# Side-chain swaps in a minibinder against MJ0282

The target was the uncharacterized protein MJ0282 from Methanocaldococcus jannaschii.

Target sequence: MKMFHKIYFGDSVVKLTEEMVKSLENEIVFIATASKDGVPNVAAMRAIKVLDAEKGIVLIADNFMNKTLKNILENPKVALTTANCKDMPYQYKGTAEYYKEGEYLKIAEEVDKALKPDLKPKGAVVIKITEIYNLKSGPDAGKLIAKDE

Starting binder sequence: SNNYEATLDKDGEKELGKILEAGADAKDVRAFIKKNLPDYTLVASPIKEEGPNVTKYTIFMRNKDPKKRPKYARIDFWIGTDEAIDEIEKAQ

Predicted structure:
């Protein structure tokens, strides 16, 4: 048995761990959005792929978005959590962009094909995760784990 | 960017490895940080990621003084077979 470690110091250290990636890709994800005036919306999403765990970039295929898309187009701030808060109780905050064409749409089509071959996405939401918070109950509940500046 | 890397000395690595293998109790991890990284505090339970030949622990910390930099620290810590650890070291 052998050990290895590194310590990273910085002002910007958002990274998605492998278990966070598995959770986001395999569980139902709830996305919170708000209108320009702050009217909230929450929706359940399943067509998700982590594009870059080191930079916290996540894609959601737009199959049936309505209020969520309207909100993202006028207010790019989003939050995500998963249905399995017992095992991976994290909140992710980030900024979203929407793509109707190009490489991100092609990736969204691949994500849909893996879920249900007849799905065809209208576009892709790409989210840069900029904050991760701990939701596990206990002395560290609500604490900021990582934030990009 | 003000990001940089560091390591614990061999005694610190061994001490932390024992704490993590014993169950990564947040009280023990916090005491370790107070001794070895006193400018920082624990901000979540260590994340454990088990594989067949290696287990990875991730420890998130924040500077206790909001005016000081760097604001954040993270320990990535692997424990496993000699072969798996050698491969991880090569990848770094």
């Amino acid at each position: 048995m052998k050990m290895f470690h590194k310590i990273y110091f910085g002002d910007s250290v958002v990274k998605l761990t492998e278990e966070m990636v598995k959770s986001l890709e395999n569980e139902i994800v709830f996305i919170a959005t708000a209108s320009k005036d702050g009217v909230p919306n929450v929706a359940a999403m399943r067509a998700i792929k982590v594009l870059d765990a080191e930079k916290g970039i996540v894609l959601i295929a737009d199959n049936f978005m309505n209020k969520t898309l309207k909100n993202i187009l006028e207010n790019p701030k989003v939050a995500l959590t998963t249905a399995n808060c017992k095992d991976m109780p994290y909140q992710y905050k980030g900024t979203a962009e929407y793509y109707k064409e190009g490489e991100y749409l092609k990736i969204a089509e691949e994500v849909d094909k893996a879920l249900k071959p007849d799905l065809k996405p209208k576009g892709a939401v790409v989210i840069k995760i900029t904050e991760i918070y701990n939701l596990k109950s206990g002395p560290d509940a609500g604490k900021l784990i990582a934030k990009d500046e | 960017s003000n990001n940089y890397e560091a390591t614990l000395d061999k005694d610190g690595e061994k001490e932390l490895g024992k704490i993590l293998e014993a169950g990564a109790d947040a009280k023990d991890v916090r005491a370790f940080i107070k001794k070895n990284l006193p400018d920082y505090t624990l901000v979540a339970s260590p994340i454990k990621e088990e594989g067949p030949n290696v287990t990875k622990y991730t420890i998130f910390m924040r500077n206790k003084d909001p005016k000081k930099r760097p604001k954040y620290a993270r320990i990535d810590f692997w424990i496993g077979t000699d072969e798996a650890i050698d491969e991880i070291e090569k990848a770094q």

All structures and binding effects described here were predicted by computation rather than measured.

1. With binder Glu5 swapped to Thr, the predicted hold on the target was essentially unchanged. Glu5, in the binder's first strand, had formed a salt bridge with target Lys6 and rested against target Tyr8. Threonine kept the tyrosine contact but had no charge to offer the lysine. The salt bridge was probably worth little, or threonine's preference for strands made up for its loss. The starting design remained the incumbent.

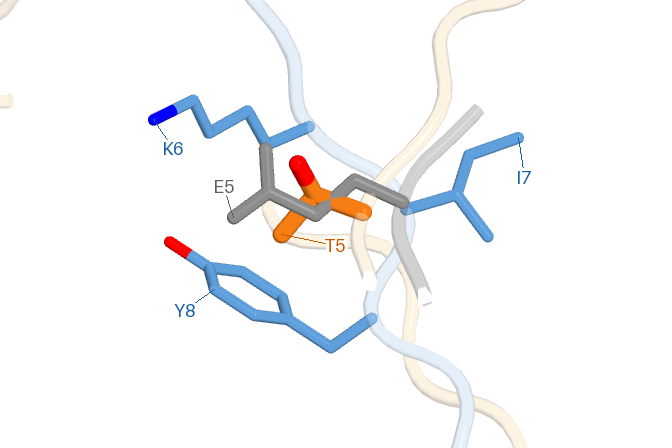
Binder Glu5 to Thr, with the old side chain in gray, the new one in orange and target Lys6, Ile7 and Tyr8 in blue. Here and below, any dashes link polar atoms that lie close in one sampled model; the text counts only contacts that most of the models share.

2. Swapping binder Val43 to Ala appeared neutral for predicted binding. The valine sat in a loop against target Leu144 and Ile145, which the shorter alanine only grazed. Since trimming this hydrophobic contact had no evident cost, the valine seemed to contribute little. The swap was not kept.

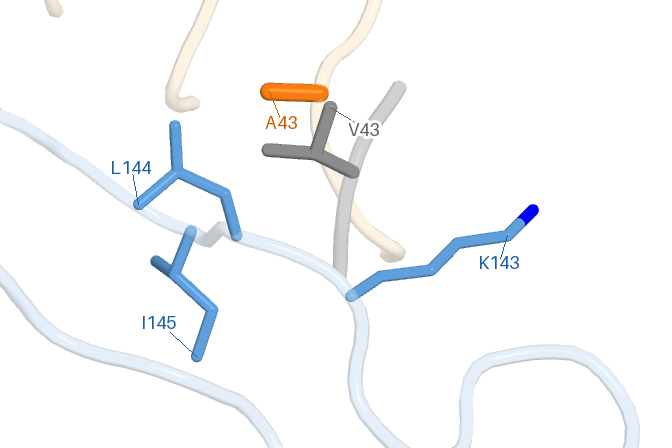
Binder Val43 to Ala, beside target Lys143, Leu144 and Ile145.

3. The binder with Ile85 swapped to Asp was predicted to match the incumbent. In the binder's third helix, Ile85 had leaned on target Lys2, and aspartate turned that contact into a salt bridge. Meanwhile, binder Asp86 lost its own bridge to that lysine, and binder Asp82 lost contact with it too. One acidic partner had apparently just replaced another, and the incumbent stayed.

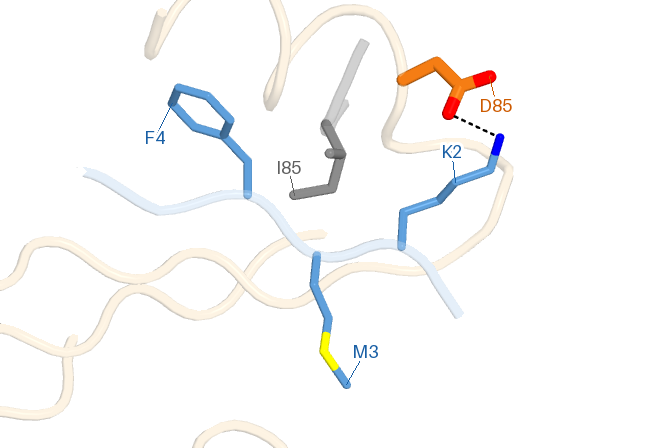
Binder Ile85 to Asp, with target Lys2, Met3 and Phe4.

4. Together, the swaps Thr7 to Ala, Lys48 to Asn and Asp86 to Tyr left the modelled binder no more or less sticky toward the target. Binder position 7, in a loop, only brushed target His5 and Ile7 with either side chain. In the binder's third strand, Lys48 had been at the edge of contact with target Glu19, and asparagine made no lasting contact. Binder Tyr86 gave up the salt bridge to target Lys2 and found no new partner. These looked like peripheral interactions, although opposing effects could have cancelled. None of the swaps was carried forward.

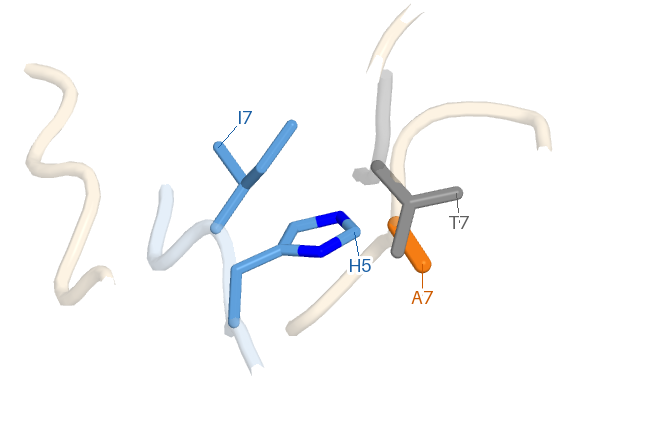
Binder Thr7 to Ala, near target His5 and Ile7.

5. For binder Leu42 to Trp, the computed effect on binding was flat against the incumbent. The leucine, in the second strand, had made only glancing contact with target Asp140 and Lys143, and tryptophan merely skimmed Asp140. A large ring generally needs a surface to bury itself against, and this position seemed to offer none. The swap was dropped.

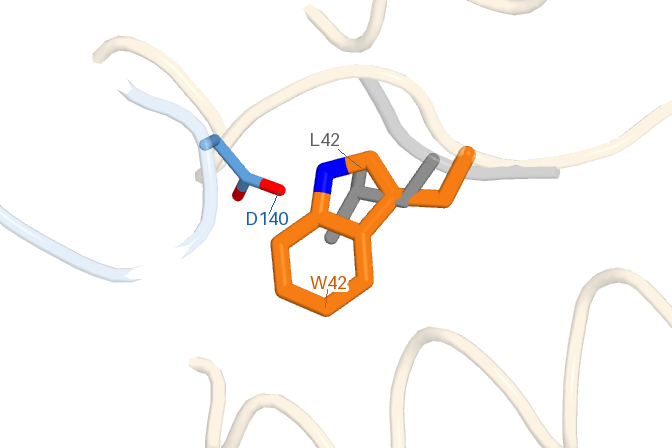
Binder Leu42 to Trp, with target Asp140.

6. Given binder Tyr4 to Val, the variant was expected to bind about as well as the incumbent. Tyr4, in the first strand, had both hydrogen-bonded to target Phe9, backbone to backbone, and lain against that residue. Valine lost the packing but preserved the hydrogen bond, which suggested that the aromatic ring was dispensable while the strands stayed paired. The starting design was retained.

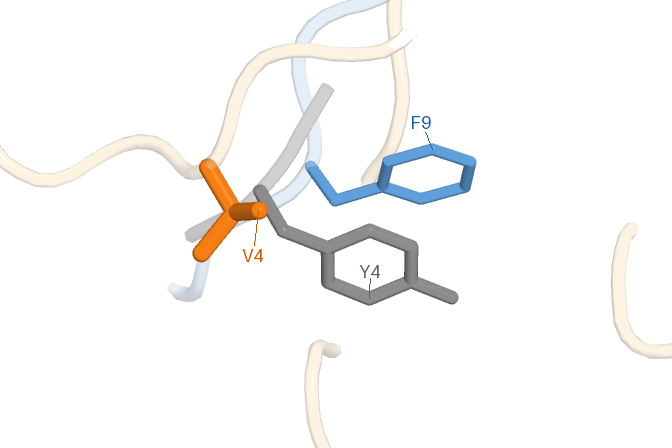
Binder Tyr4 to Val, next to target Phe9.

7. With binder Trp78 to Glu, Ile79 to Tyr and Gly80 to Asp, the predicted hold on the target tightened. These residues ended the binder's fifth strand, which ran along the target's N-terminal strand. Binder Trp78 had covered target Phe4 and His5, whereas glutamate touched only Phe4 and kept the backbone hydrogen bond to it. Packing at binder position 79 moved from target Met3 to Met1, and binder Asp80 preserved glycine's backbone bond to target Lys2. Farther off, binder Lys56 gained a salt bridge to target Glu18 and no longer sat near the like charge of target Lys15. The added acids may have suited a target segment carrying Lys2 and Lys6, but neither formed a salt bridge, and this step alone could not apportion the credit. All three swaps passed into the new incumbent.

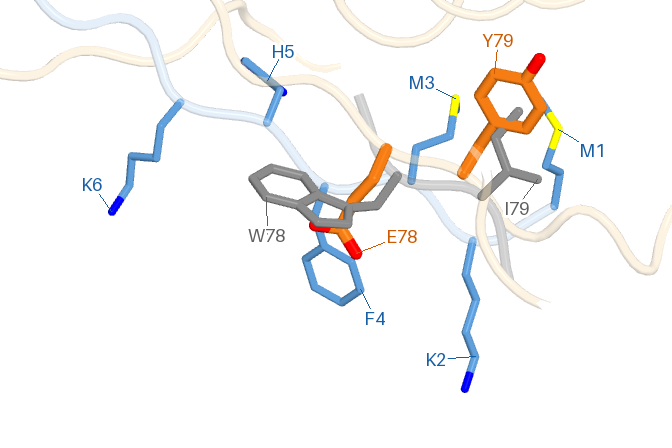
Binder Trp78 to Glu and Ile79 to Tyr, along target Met1 through Lys6.

8. Swapping binder Tyr72 to Val appeared to make no real difference to predicted binding. From the other end of the fifth strand, the tyrosine had reached target Asp11 and Val13 as well as the target's C-terminal Lys147, Asp148 and Glu149. Valine let go of that tail but kept the other contacts and the backbone bond to target Gly10. A new salt bridge from binder Arg62 to target Glu149 may have offset the loss. The incumbent kept its tyrosine.

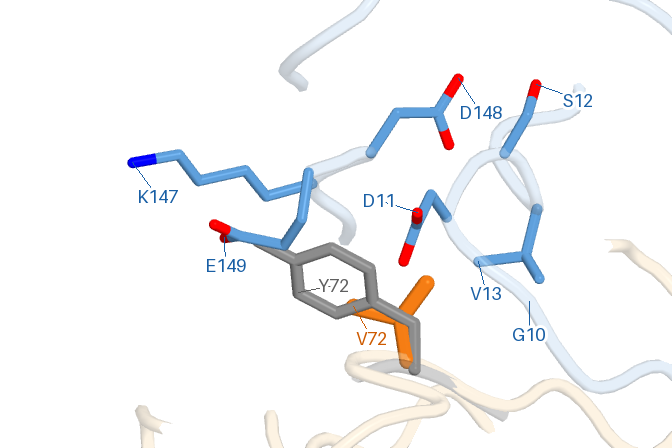
Binder Tyr72 to Val, with target Gly10 through Val13 and Lys147 through Glu149.

9. The binder with Glu78 swapped back to Trp was predicted to underperform the incumbent. Tryptophan maintained the backbone bond and packing with target Phe4 and regained target His5, so the local contacts did not explain the decline. Among the changes elsewhere, binder Val43 lost its packing against target Leu144 and Ile145, raising the possibility that the bulky ring altered how the binder sat. Whatever the cause, this lone reversal indicated that Glu78 had contributed to the gain in step 7, and it stayed.

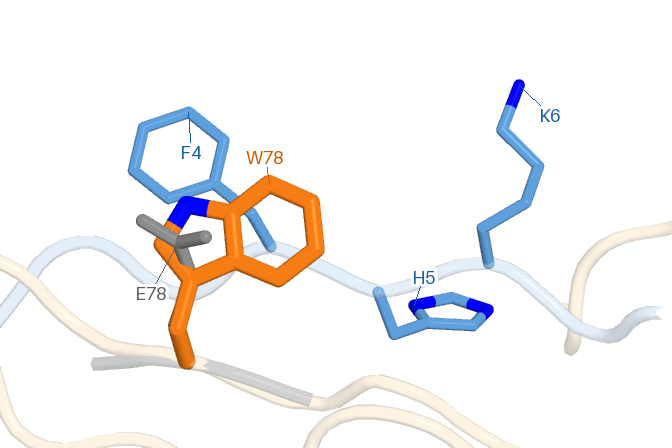
Binder Glu78 to Trp, beside target Phe4, His5 and Lys6.

10. Ile85 to Asp, now made in the incumbent from step 7, rendered the modelled binder stickier toward the target. In this background neither side chain made lasting contact with the target, and the only addition was distant packing of binder Lys71 against target Asp11. The contacts therefore gave no clear explanation; longer-range electrostatics or an effect on the binder's third helix were possibilities. The same swap had been neutral in step 3, even with a direct salt bridge, so its value appeared to depend on the surrounding sequence. Asp85 joined the incumbent.

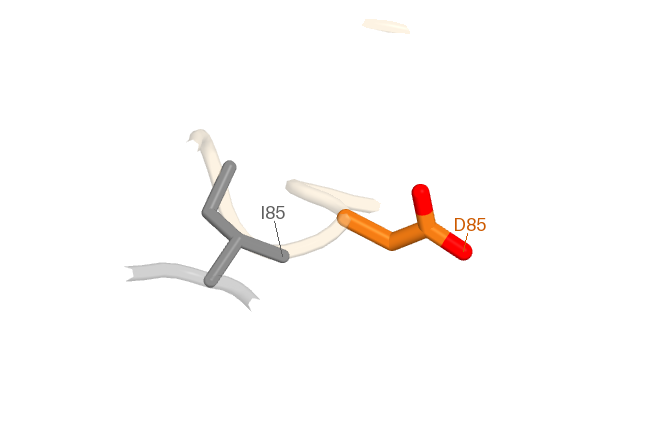
Binder Ile85 to Asp, with the old binder laid onto the new pose and no target residue close enough to be drawn.

11. For binder Leu8 to Phe, computed binding came out level with the incumbent. Both versions of this loop residue hydrogen-bonded through the backbone to target His5 and nestled against target His5 and Ile7. The ring reached no additional target residue, so leucine probably already supplied what this spot could use. The swap was not taken up.

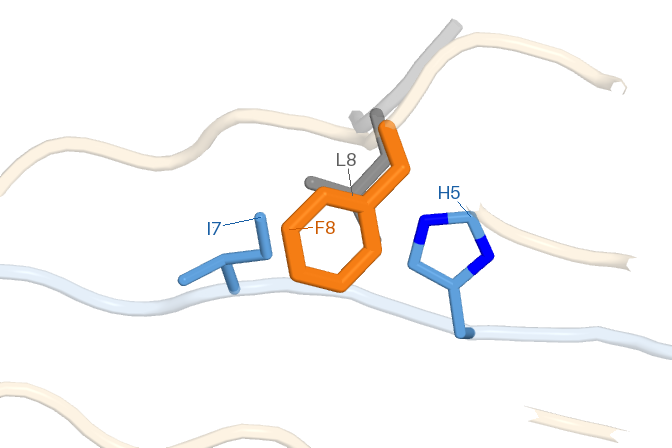
Binder Leu8 to Phe, with target His5 and Ile7.

12. Given binder Val43 to Ala, Phe60 to Pro and Ala73 to Gly, the variant was expected to equal the incumbent in binding. Binder position 43 went from packing against target Leu144 and Ile145 to faint contact with target Lys143 and Leu144. In the binder's fourth strand, Pro60 held on to target Ile145 but lost Ala146, and in the fifth, Gly73 scarcely reached target Phe9, on which alanine had rested. The tolerance was surprising, since proline and glycine usually weaken strands. New packing of binder Met61 against target Phe9, and of binder Tyr72 against target Leu144, may have compensated. The incumbent stood.

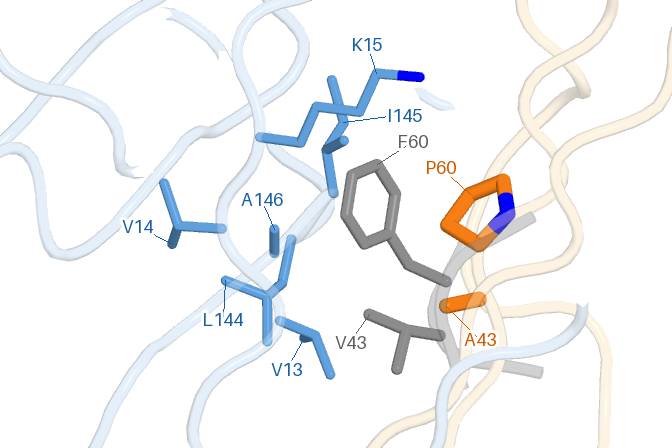
Binder Phe60 to Pro and Val43 to Ala, with target Val13 through Lys15 and Leu144 through Ala146.

13. With binder Val43 swapped to Phe, the predicted grip on the target grew firmer. Phenylalanine retained valine's contacts with target Leu144 and Ile145 and extended along the target's C-terminal strand to Ala146 and Lys147. Those residues, including the lysine's aliphatic stem, offered a largely nonpolar surface suited to an aromatic ring. This also fitted the neutral alanine swap in step 2: valine had probably covered too little of the patch to be missed, whereas the ring buried enough to matter. Phe43 was carried into the new incumbent.

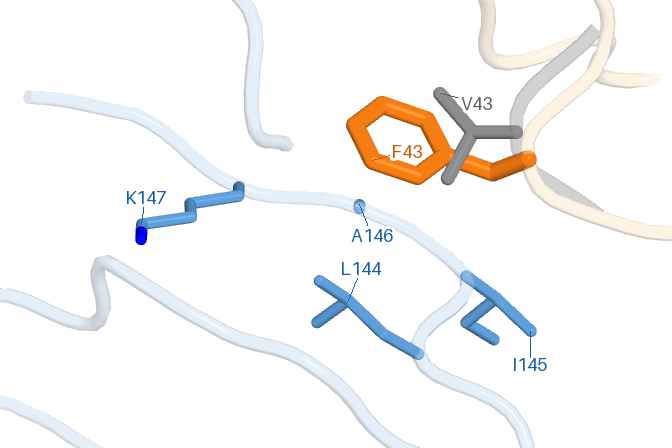
Binder Val43 to Phe, with target Leu144, Ile145, Ala146 and Lys147.

14. Swapping binder Asp76 to Glu, Glu78 to Trp and Tyr79 to Ile, all in the fifth strand, appeared to compromise predicted binding severely. Binder Glu76 kept the backbone bond to target Lys6, the contact with target Tyr8 and the salt bridge to target Lys15, against which it now also packed. Binder Trp78 again added target His5, while Ile79 touched target Met1 but lost Met3. Elsewhere, binder Phe43 slipped off target Ala146, and binder Ile47 off target Thr17. Step 9 made the tryptophan a likely contributor, but these modest contact changes did not account for so large a drop, and the blame could not be divided. The incumbent was left unchanged.

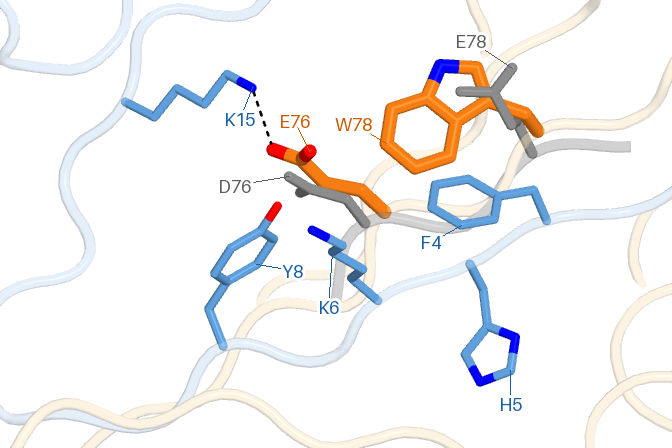
Binder Asp76 to Glu and Glu78 to Trp, with target Phe4, His5, Lys6, Tyr8 and Lys15.

15. The binder with only Tyr79 swapped to Ile was predicted to perform on a par with the incumbent. Tyrosine had lain against target Met1 and Met3, and isoleucine again kept only Met1. The tyrosine thus seemed unnecessary in this background, and its removal alone could not explain step 14. That pointed toward binder Trp78, Glu76 or an interaction among those swaps. The incumbent kept Tyr79.

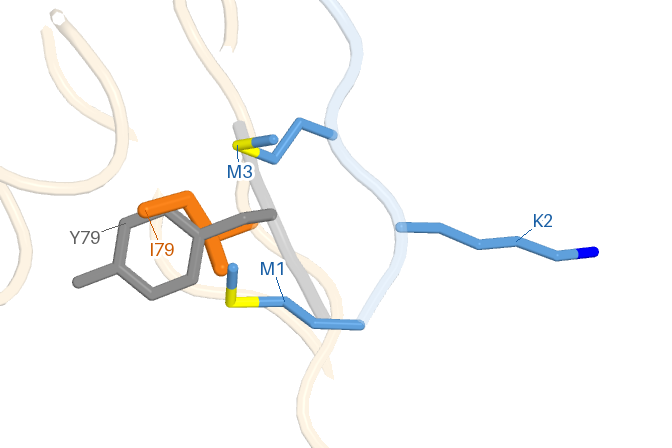
Binder Tyr79 to Ile, near target Met1, Lys2 and Met3.

The best design overall was the incumbent established in step 13, which was predicted to bind far better than the starting binder and had a confidently modelled interface. It carried Val43 to Phe, Trp78 to Glu, Ile79 to Tyr, Gly80 to Asp and Ile85 to Asp.

Final binder sequence: SNNYEATLDKDGEKELGKILEAGADAKDVRAFIKKNLPDYTLFASPIKEEGPNVTKYTIFMRNKDPKKRPKYARIDFEYDTDEADDEIEKAQ

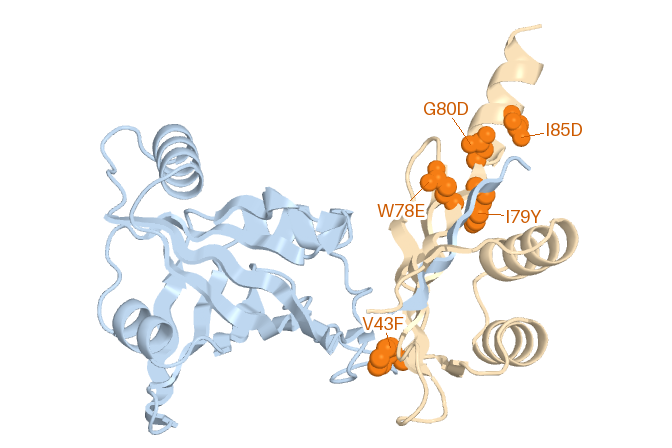
The whole final complex, with the target in pale blue, the binder in pale orange and the side chains that differ from the start as orange spheres.

Against this target, the predictions favored a binder built around backbone pairing with the N-terminal strand. Binder positions 72, 74, 76, 78 and 80 paired with target Gly10, Tyr8, Lys6, Phe4 and Lys2, respectively, while binder positions 4 and 6 took the opposite edge at target Phe9 and Ile7. Valine could replace tyrosine at binder position 4 or 72 with that pairing intact. Around the strands, binder Leu8, Tyr40, Ile75 and Phe77 supplied nonpolar packing against target Met3, His5, Ile7 and Phe9. Binder Lys56, Arg69 and Asp76 met opposite charges on target Glu18, Asp11 and Lys15, although no step tested those bridges individually.

The clearest predicted preferences in the binder were for an aromatic ring at position 43, spanning target Leu144 to Lys147, and for glutamate over tryptophan at position 78. Aspartate was favored at binder position 85, but only once Glu78, Tyr79 and Asp80 were present. Position 79 accepted tyrosine or isoleucine, while Asp80 and Glu76 were never assessed alone. The predictions argued mainly against tryptophan at binder position 78, especially together with Glu76 and Ile79, even though it touched more of the target than glutamate did.